# Shaping a helical minibinder against TabA

The target was TabA, a toxin-antitoxin biofilm protein from Bacillota, and the sequence used may cover just one domain of it. The binding site was a surface built mostly from strands and loops, mixing hydrophobic side chains with polar and charged ones.

Target sequence: MIRDKIENIGQYEGSHPLFRIAFAYLKNYQGAEVGKYHLDNGVFAMVQRYTAKQESECTWEAHKKYIDIQYIVSGQETICTAYENNLTITVPYNPEKDISFYEGEGTRQELNGGEFLILFPWDTHKPGIGEGNVEKIVVKIPY

Starting binder: NSEDEDEEFDDMYSEFMSRAQSMYKRVVARASASGASEEEARAIANAMFNAMFDAFDRWMDGDAEGEQ

Structure prediction before any mutation:
């Protein structure tokens, strides 16, 4: 798991071949409707707007086919993170939907606008925690 | 509220994921209670899980394909 601010993306763009595509989208984002946007090389972005919820209403998830970059455009969101081995699986991995669900406890990552997490397949996460309105972009990078 | 109509704050992602997890667990429990094997219960739950995600993906994508 990597956590940083959008102005620091230059430190990571050489770490994965497709990070440059993802960070170019995020850096140049000027607003879009909620939805899914296909980028180059199998990369896609999901623009989301929602009211954050109490932690008890949020769900631990992981993905195996993609790296997530979860970028907070505006608002505040807590995303809990943990290694998969520290959690109990509740829904086995579904390869068609590229998702598995878990229960347990992890580390709270309190993010503000301009901040991101890079979540690898082993970085199980519980997003959506907070008390206000959030605009978030999730960029999916083939793993 | 007409002022709120110009601002789209959509609660669907987190709520959808919570509902998908809860639905899966409930379907497995009901199928097992009705005598289904573990494999049969998971197959039923996965079919409903996939249908939920197909609908959600179409809503997010605006595309009729369910293959993503």

The 68-residue binder met this surface with two helices and an N-terminal loop. Each mutant carried one swap and was compared with the running best, initially the starting design. All the structures and binding outcomes here were predicted by computer, not measured.

## The first helix and the tail

Tyr24Glu replaced a tyrosine in the binder's first helix that lay against the target's Val91 and Pro92. At first look, it seemed to hurt predicted binding badly. The mutant could not be placed reliably on the target, probably because a charged carboxylate makes a poor cover for two nonpolar side chains.

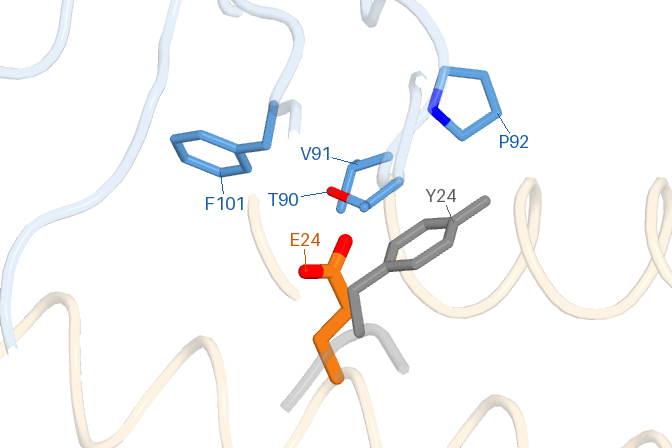
Tyr24Glu laid onto the earlier pose near the target's Thr90, Val91, Pro92 and Phe101, with the old side chain gray, the new one orange and target residues blue. In every panel, a dashed line is a polar contact in that particular model; only those that persist from model to model count as bonds in the text.

Gly66Ile changed a residue in the binder's tail that had no lasting contact with TabA. The swap decreased predicted affinity. Isoleucine found no partner either, so the contacts do not explain the loss.

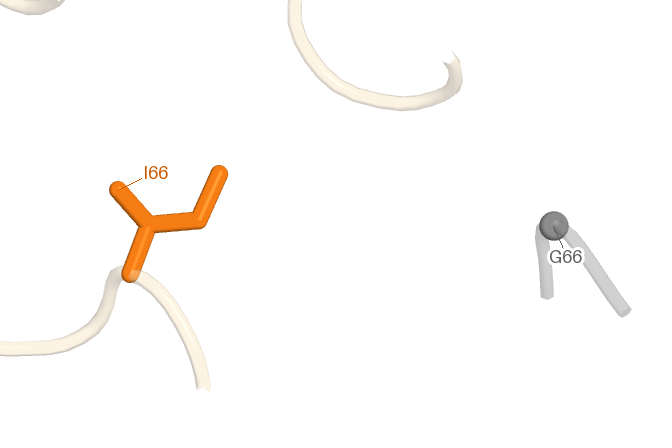
Gly66Ile, with the old binder laid onto the new pose and no target residue close enough to draw.

Met17Ser shortened a first-helix side chain that rested on the target's Ile99 and Phe101. Introduced into the running best, it produced a loss in modelled binding, and the pose became uncertain. Serine is small and polar, so it likely left this hydrophobic patch uncovered.

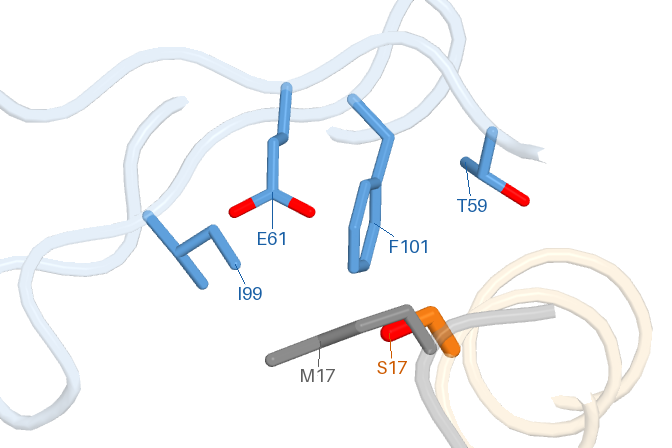
Met17Ser beside the target's Thr59, Glu61, Ile99 and Phe101.

Tyr24Phe removed only the hydroxyl from the binder's ring over the target's Val91 and Pro92. Predicted binding suffered heavily, and no dependable pose emerged. With the glutamate result, this suggests that both ring and hydroxyl mattered, although the tyrosine showed no hydrogen bond to TabA that would explain why.

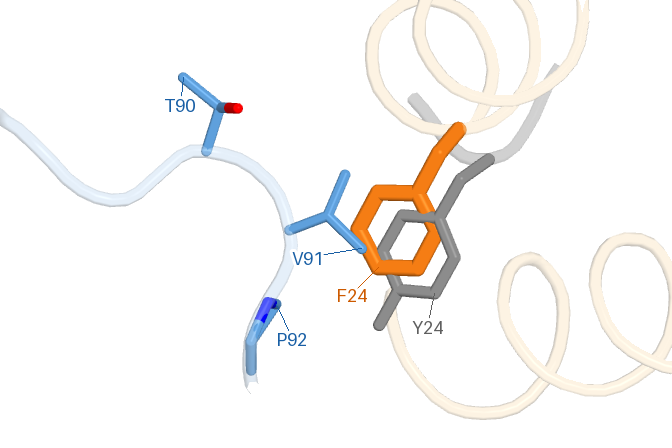
Tyr24Phe beside the target's Thr90, Val91 and Pro92.

## Across the two helices

Phe49Ser took a ring out of the binder's second helix, where it touched the target's Asn94, Lys97, Ile99 and Phe101. The change sharply decreased computed affinity and left the binder's placement in doubt. Serine presumably offered too little nonpolar surface for this spot.

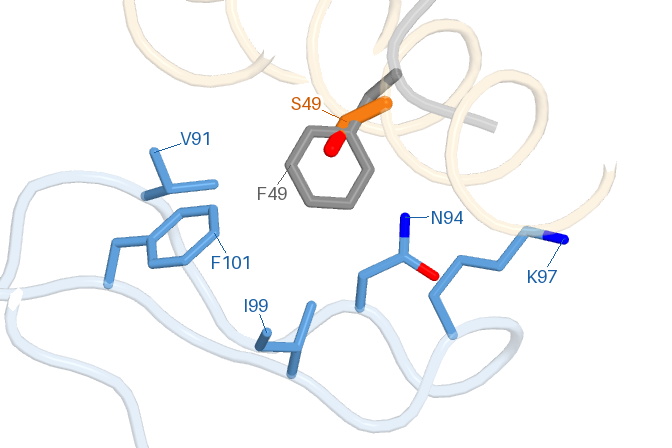
Phe49Ser laid onto the earlier pose near the target's Val91, Asn94, Lys97, Ile99 and Phe101.

Tyr13Glu altered a first-helix residue that leaned on the target's Gln48 and hydrogen-bonded to its Glu61. It produced a loss in predicted binding, with no trustworthy pose. A plausible reason is that it traded a hydrogen-bond donor for a negative charge next to the already negative Glu61.

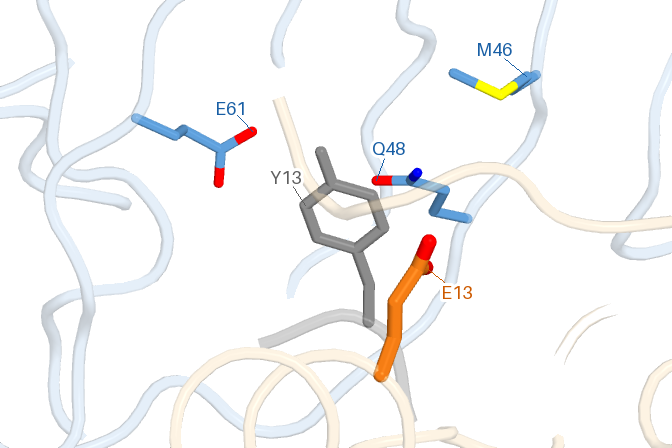
Tyr13Glu beside the target's Met46, Gln48 and Glu61.

Asn50Leu replaced a second-helix amide that hydrogen-bonded to the target's Asn94 and Glu96 and sat against its Lys97. The swap appeared to damage modelled binding severely, and the complex could not be predicted with confidence. Leucine is similar in size, but its side chain makes no hydrogen bonds, which this polar loop probably required.

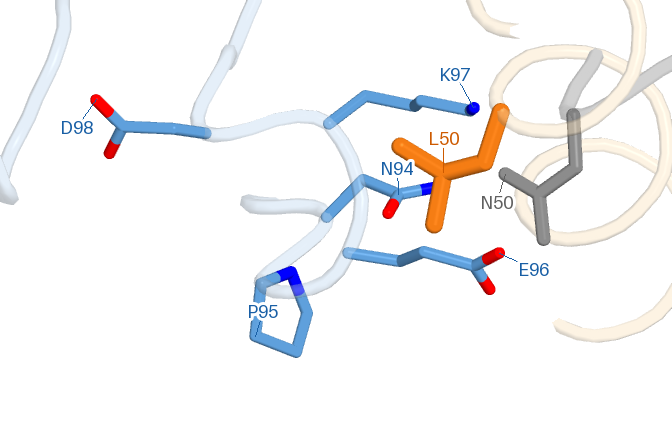
Asn50Leu laid onto the earlier pose near the target's Asn94, Pro95, Glu96, Lys97 and Asp98.

## Around the target's Tyr50 and Lys53

Asp11Glu lengthened a binder loop residue that formed a salt bridge with the target's Lys53. The change lowered predicted affinity. Glu11 held no consistent contact, and a new salt bridge between the binder's Asp57 and the target's Lys97 did not make up the difference. The charge was unchanged, so side-chain length likely mattered.

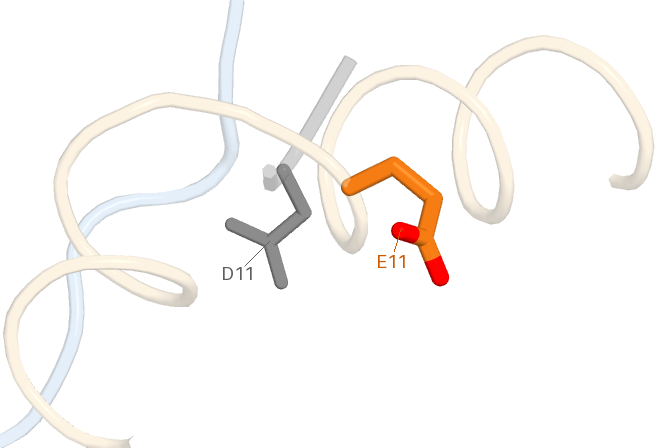
Asp11Glu, with the old binder laid onto the new pose and no target residue close enough to draw.

Ser14Pro fell near the start of the binder's first helix, where serine touched the target's Lys53. It produced a gain in predicted binding and became the running best. Proline kept that contact and added the target's Tyr50, which the binder's Tyr13 now reached too. The binder's Asp54 also no longer sat close to the like-charged Glu96 of the target.

Proline disrupts the middle of a helix but often suits its first turn. Here it may have stiffened the backbone while offering a nonpolar ring to Tyr50.

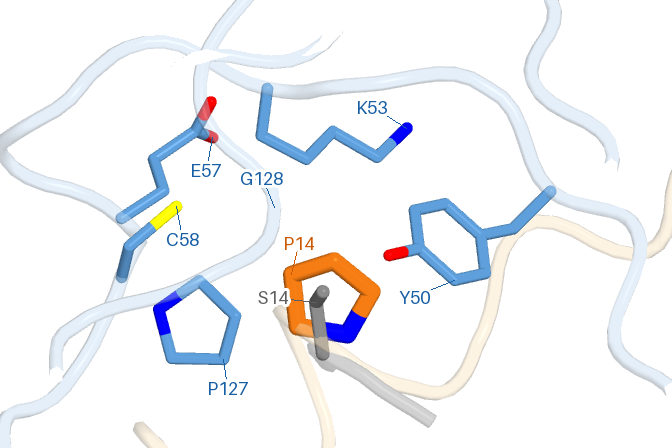
Ser14Pro beside the target's Tyr50, Lys53, Glu57, Cys58, Pro127 and Gly128.

## Around the target's Phe101

Phe49His changed the binder's ring that, in the new running best, touched the target's Val91, Asn94, Lys97, Ile99 and Phe101. It looked very harmful to predicted binding. Histidine retained only Phe101, though the binder's Lys25 picked up the target's Thr90. As with serine, polarity was the likely problem.

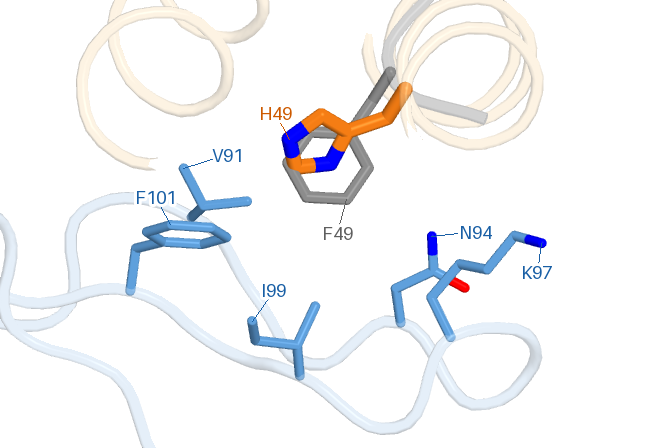
Phe49His beside the target's Val91, Asn94, Lys97, Ile99 and Phe101.

Gln21His swapped a first-helix residue that lay against the target's Thr59 and Phe101 and hydrogen-bonded to its Thr90 and the backbone of its Tyr102. Computed affinity hardly changed, so glutamine stayed. Histidine kept the packing and the Thr90 bond, and bonded to Thr59 in place of Tyr102. A few other contacts shifted, but one polar network apparently served as well as the other.

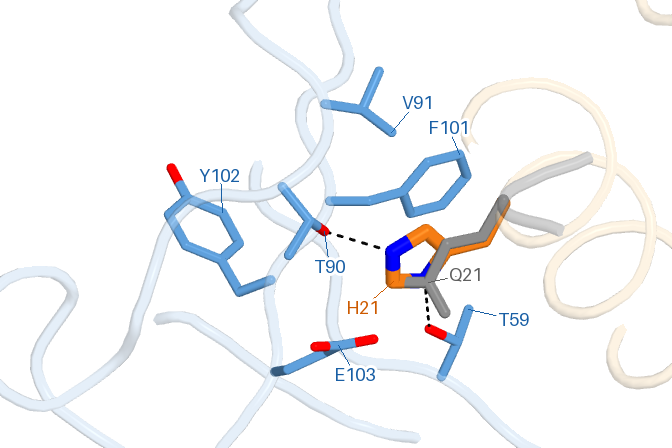
Gln21His beside the target's Thr59, Thr90, Val91, Phe101, Tyr102 and Glu103.

Phe49Leu put an aliphatic side chain in place of the binder's ring among the target's Val91, Asn94, Lys97, Ile99 and Phe101. Added to the running best, it brought a gain in modelled binding and was carried forward with Pro14. Leucine touched only Asn94, to which the binder's Asn46 gained a hydrogen bond, while the binder's Met17 lost touch with Ile99.

The thinner set of contacts does not readily explain the gain. Taken together, serine, histidine and leucine suggest that this position needed hydrophobic bulk but not a ring.

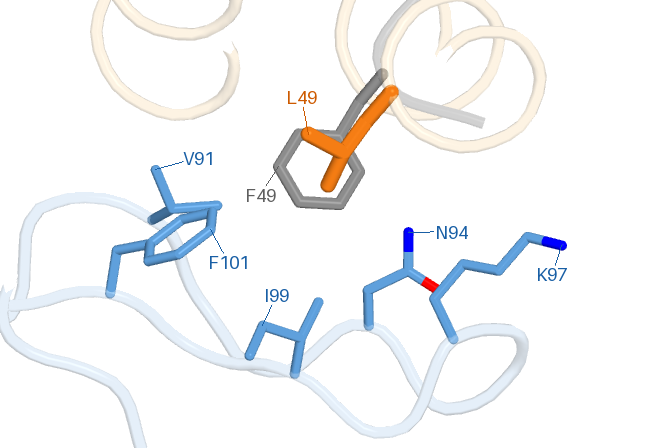
Phe49Leu beside the target's Val91, Asn94, Lys97, Ile99 and Phe101.

## The N-terminal loop and first helix

Phe9Glu replaced a ring in the binder's loop that rested against the target's Arg49, Tyr50, Asn133 and Val134. It seemed neutral for predicted binding and was not kept. Glutamate made no stable contact, so the ring's packing, extensive as it looked, probably contributed little.

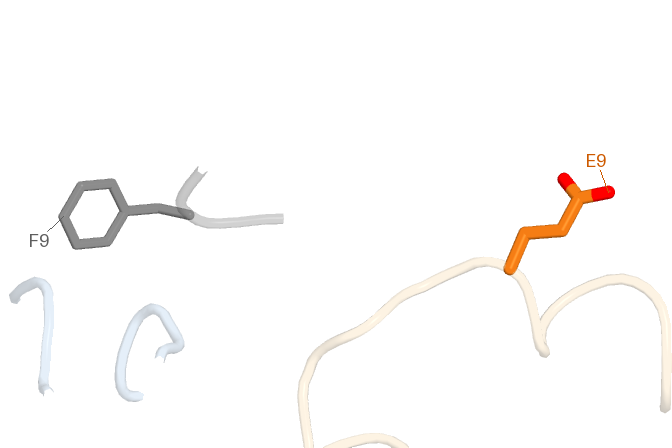
Phe9Glu, with the old binder laid onto the new pose and no target residue close enough to draw.

Glu15Arg reversed the charge of a binder residue that only grazed the target's Lys53 and Glu57. It left predicted affinity about the same, and the running best stood. Arginine formed a salt bridge with Glu57 but also pressed against the positive Lys53, so attraction and repulsion may have cancelled.

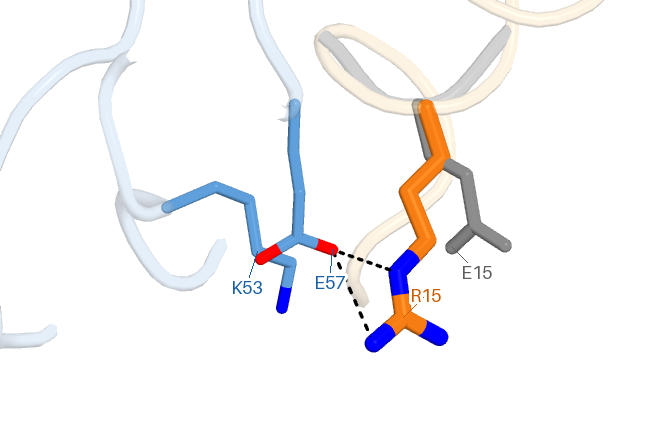
Glu15Arg beside the target's Lys53 and Glu57.

Ser18Val enlarged a binder residue that just brushed the target's Glu57 and Thr59. It produced no net change in modelled binding, and serine remained. Valine settled against the target's Cys58 and Thr59, and the binder's Trp59 reached the target's Val34. Valine's poor fit to helices may have offset the extra packing.

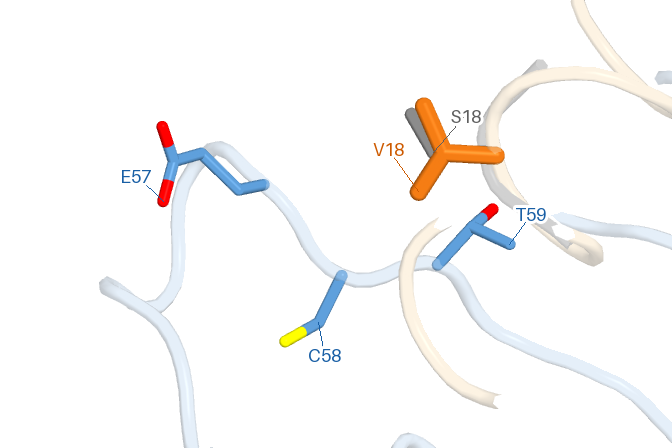
Ser18Val beside the target's Glu57, Cys58 and Thr59.

## The second helix and the tail

Phe56Tyr added a hydroxyl to a ring in the binder's second helix that had no regular contact with TabA. It seemed to help predicted binding, and joined Pro14 and Leu49 in the running best. The tyrosine itself only skimmed the target's Met46 and Gln48.

Elsewhere, the binder's Glu8 gained a backbone hydrogen bond to the target's Arg49, its Asp11 met the target's Val34, and its Met17 met the target's Glu61. The benefit may therefore have come indirectly, from a small shift in how the binder sat.

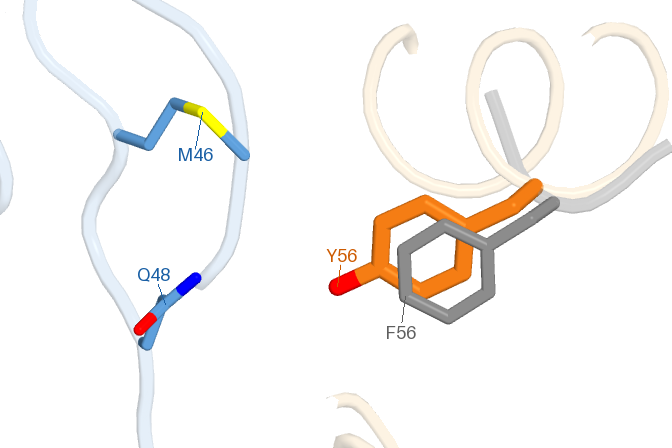
Phe56Tyr beside the target's Met46 and Gln48.

Glu67Arg flipped a charge in the binder's tail, at a position without a persistent target contact. The change did not appreciably alter computed affinity and was left out. Arginine hydrogen-bonded to the backbone of the target's Val34, but a single bond from a presumably mobile tail may be worth little.

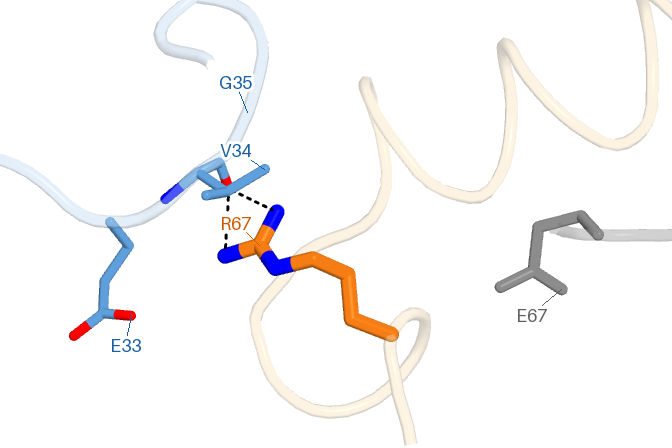
Glu67Arg, with the old binder laid onto the new pose near the target's Glu33, Val34 and Gly35.

## What TabA wants from a binder

The best design overall was Ser14Pro/Phe49Leu/Phe56Tyr. It was predicted to bind far better than the starting design, and its interface was modelled with confidence.

Final binder: NSEDEDEEFDDMYPEFMSRAQSMYKRVVARASASGASEEEARAIANAMLNAMFDAYDRWMDGDAEGEQ

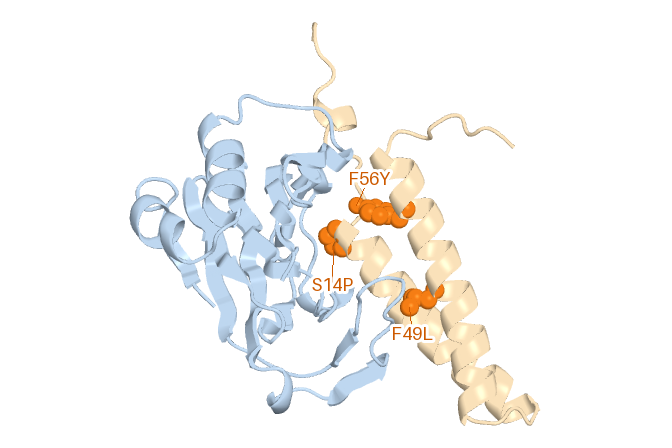
The whole final complex, with the target pale blue, the binder pale orange and the side chains that differ from the start as orange spheres.

The predictions favored hydrophobic cover for the target's Ile99 and Phe101, led by the binder's Met17, and tyrosine specifically at binder position 24, over the target's Val91 and Pro92. At binder position 49 they preferred leucine to phenylalanine, and either by far to serine or histidine. Proline suited binder position 14, against the target's Tyr50, and tyrosine suited binder position 56, near the target's Met46 and Gln48.

Among the polar contacts, they favored the binder's Asn50 bonding to the target's Asn94 and Glu96, and its Tyr13 bonding to the target's Glu61. Binder position 21 accepted either glutamine or histidine. Position 11 did better with aspartate than glutamate, although its salt bridge to the target's Lys53 was absent from the final model.

The predictions argued against shrinking the binder's hydrophobic anchors into polar residues, putting glutamate in place of its Tyr13 or Tyr24, making its Asn50 nonpolar, or replacing its Gly66 with isoleucine. Extra contacts at binder positions 15, 18 and 67 brought no expected gain, so matching the chemistry of each patch appeared to matter more than touching more of TabA.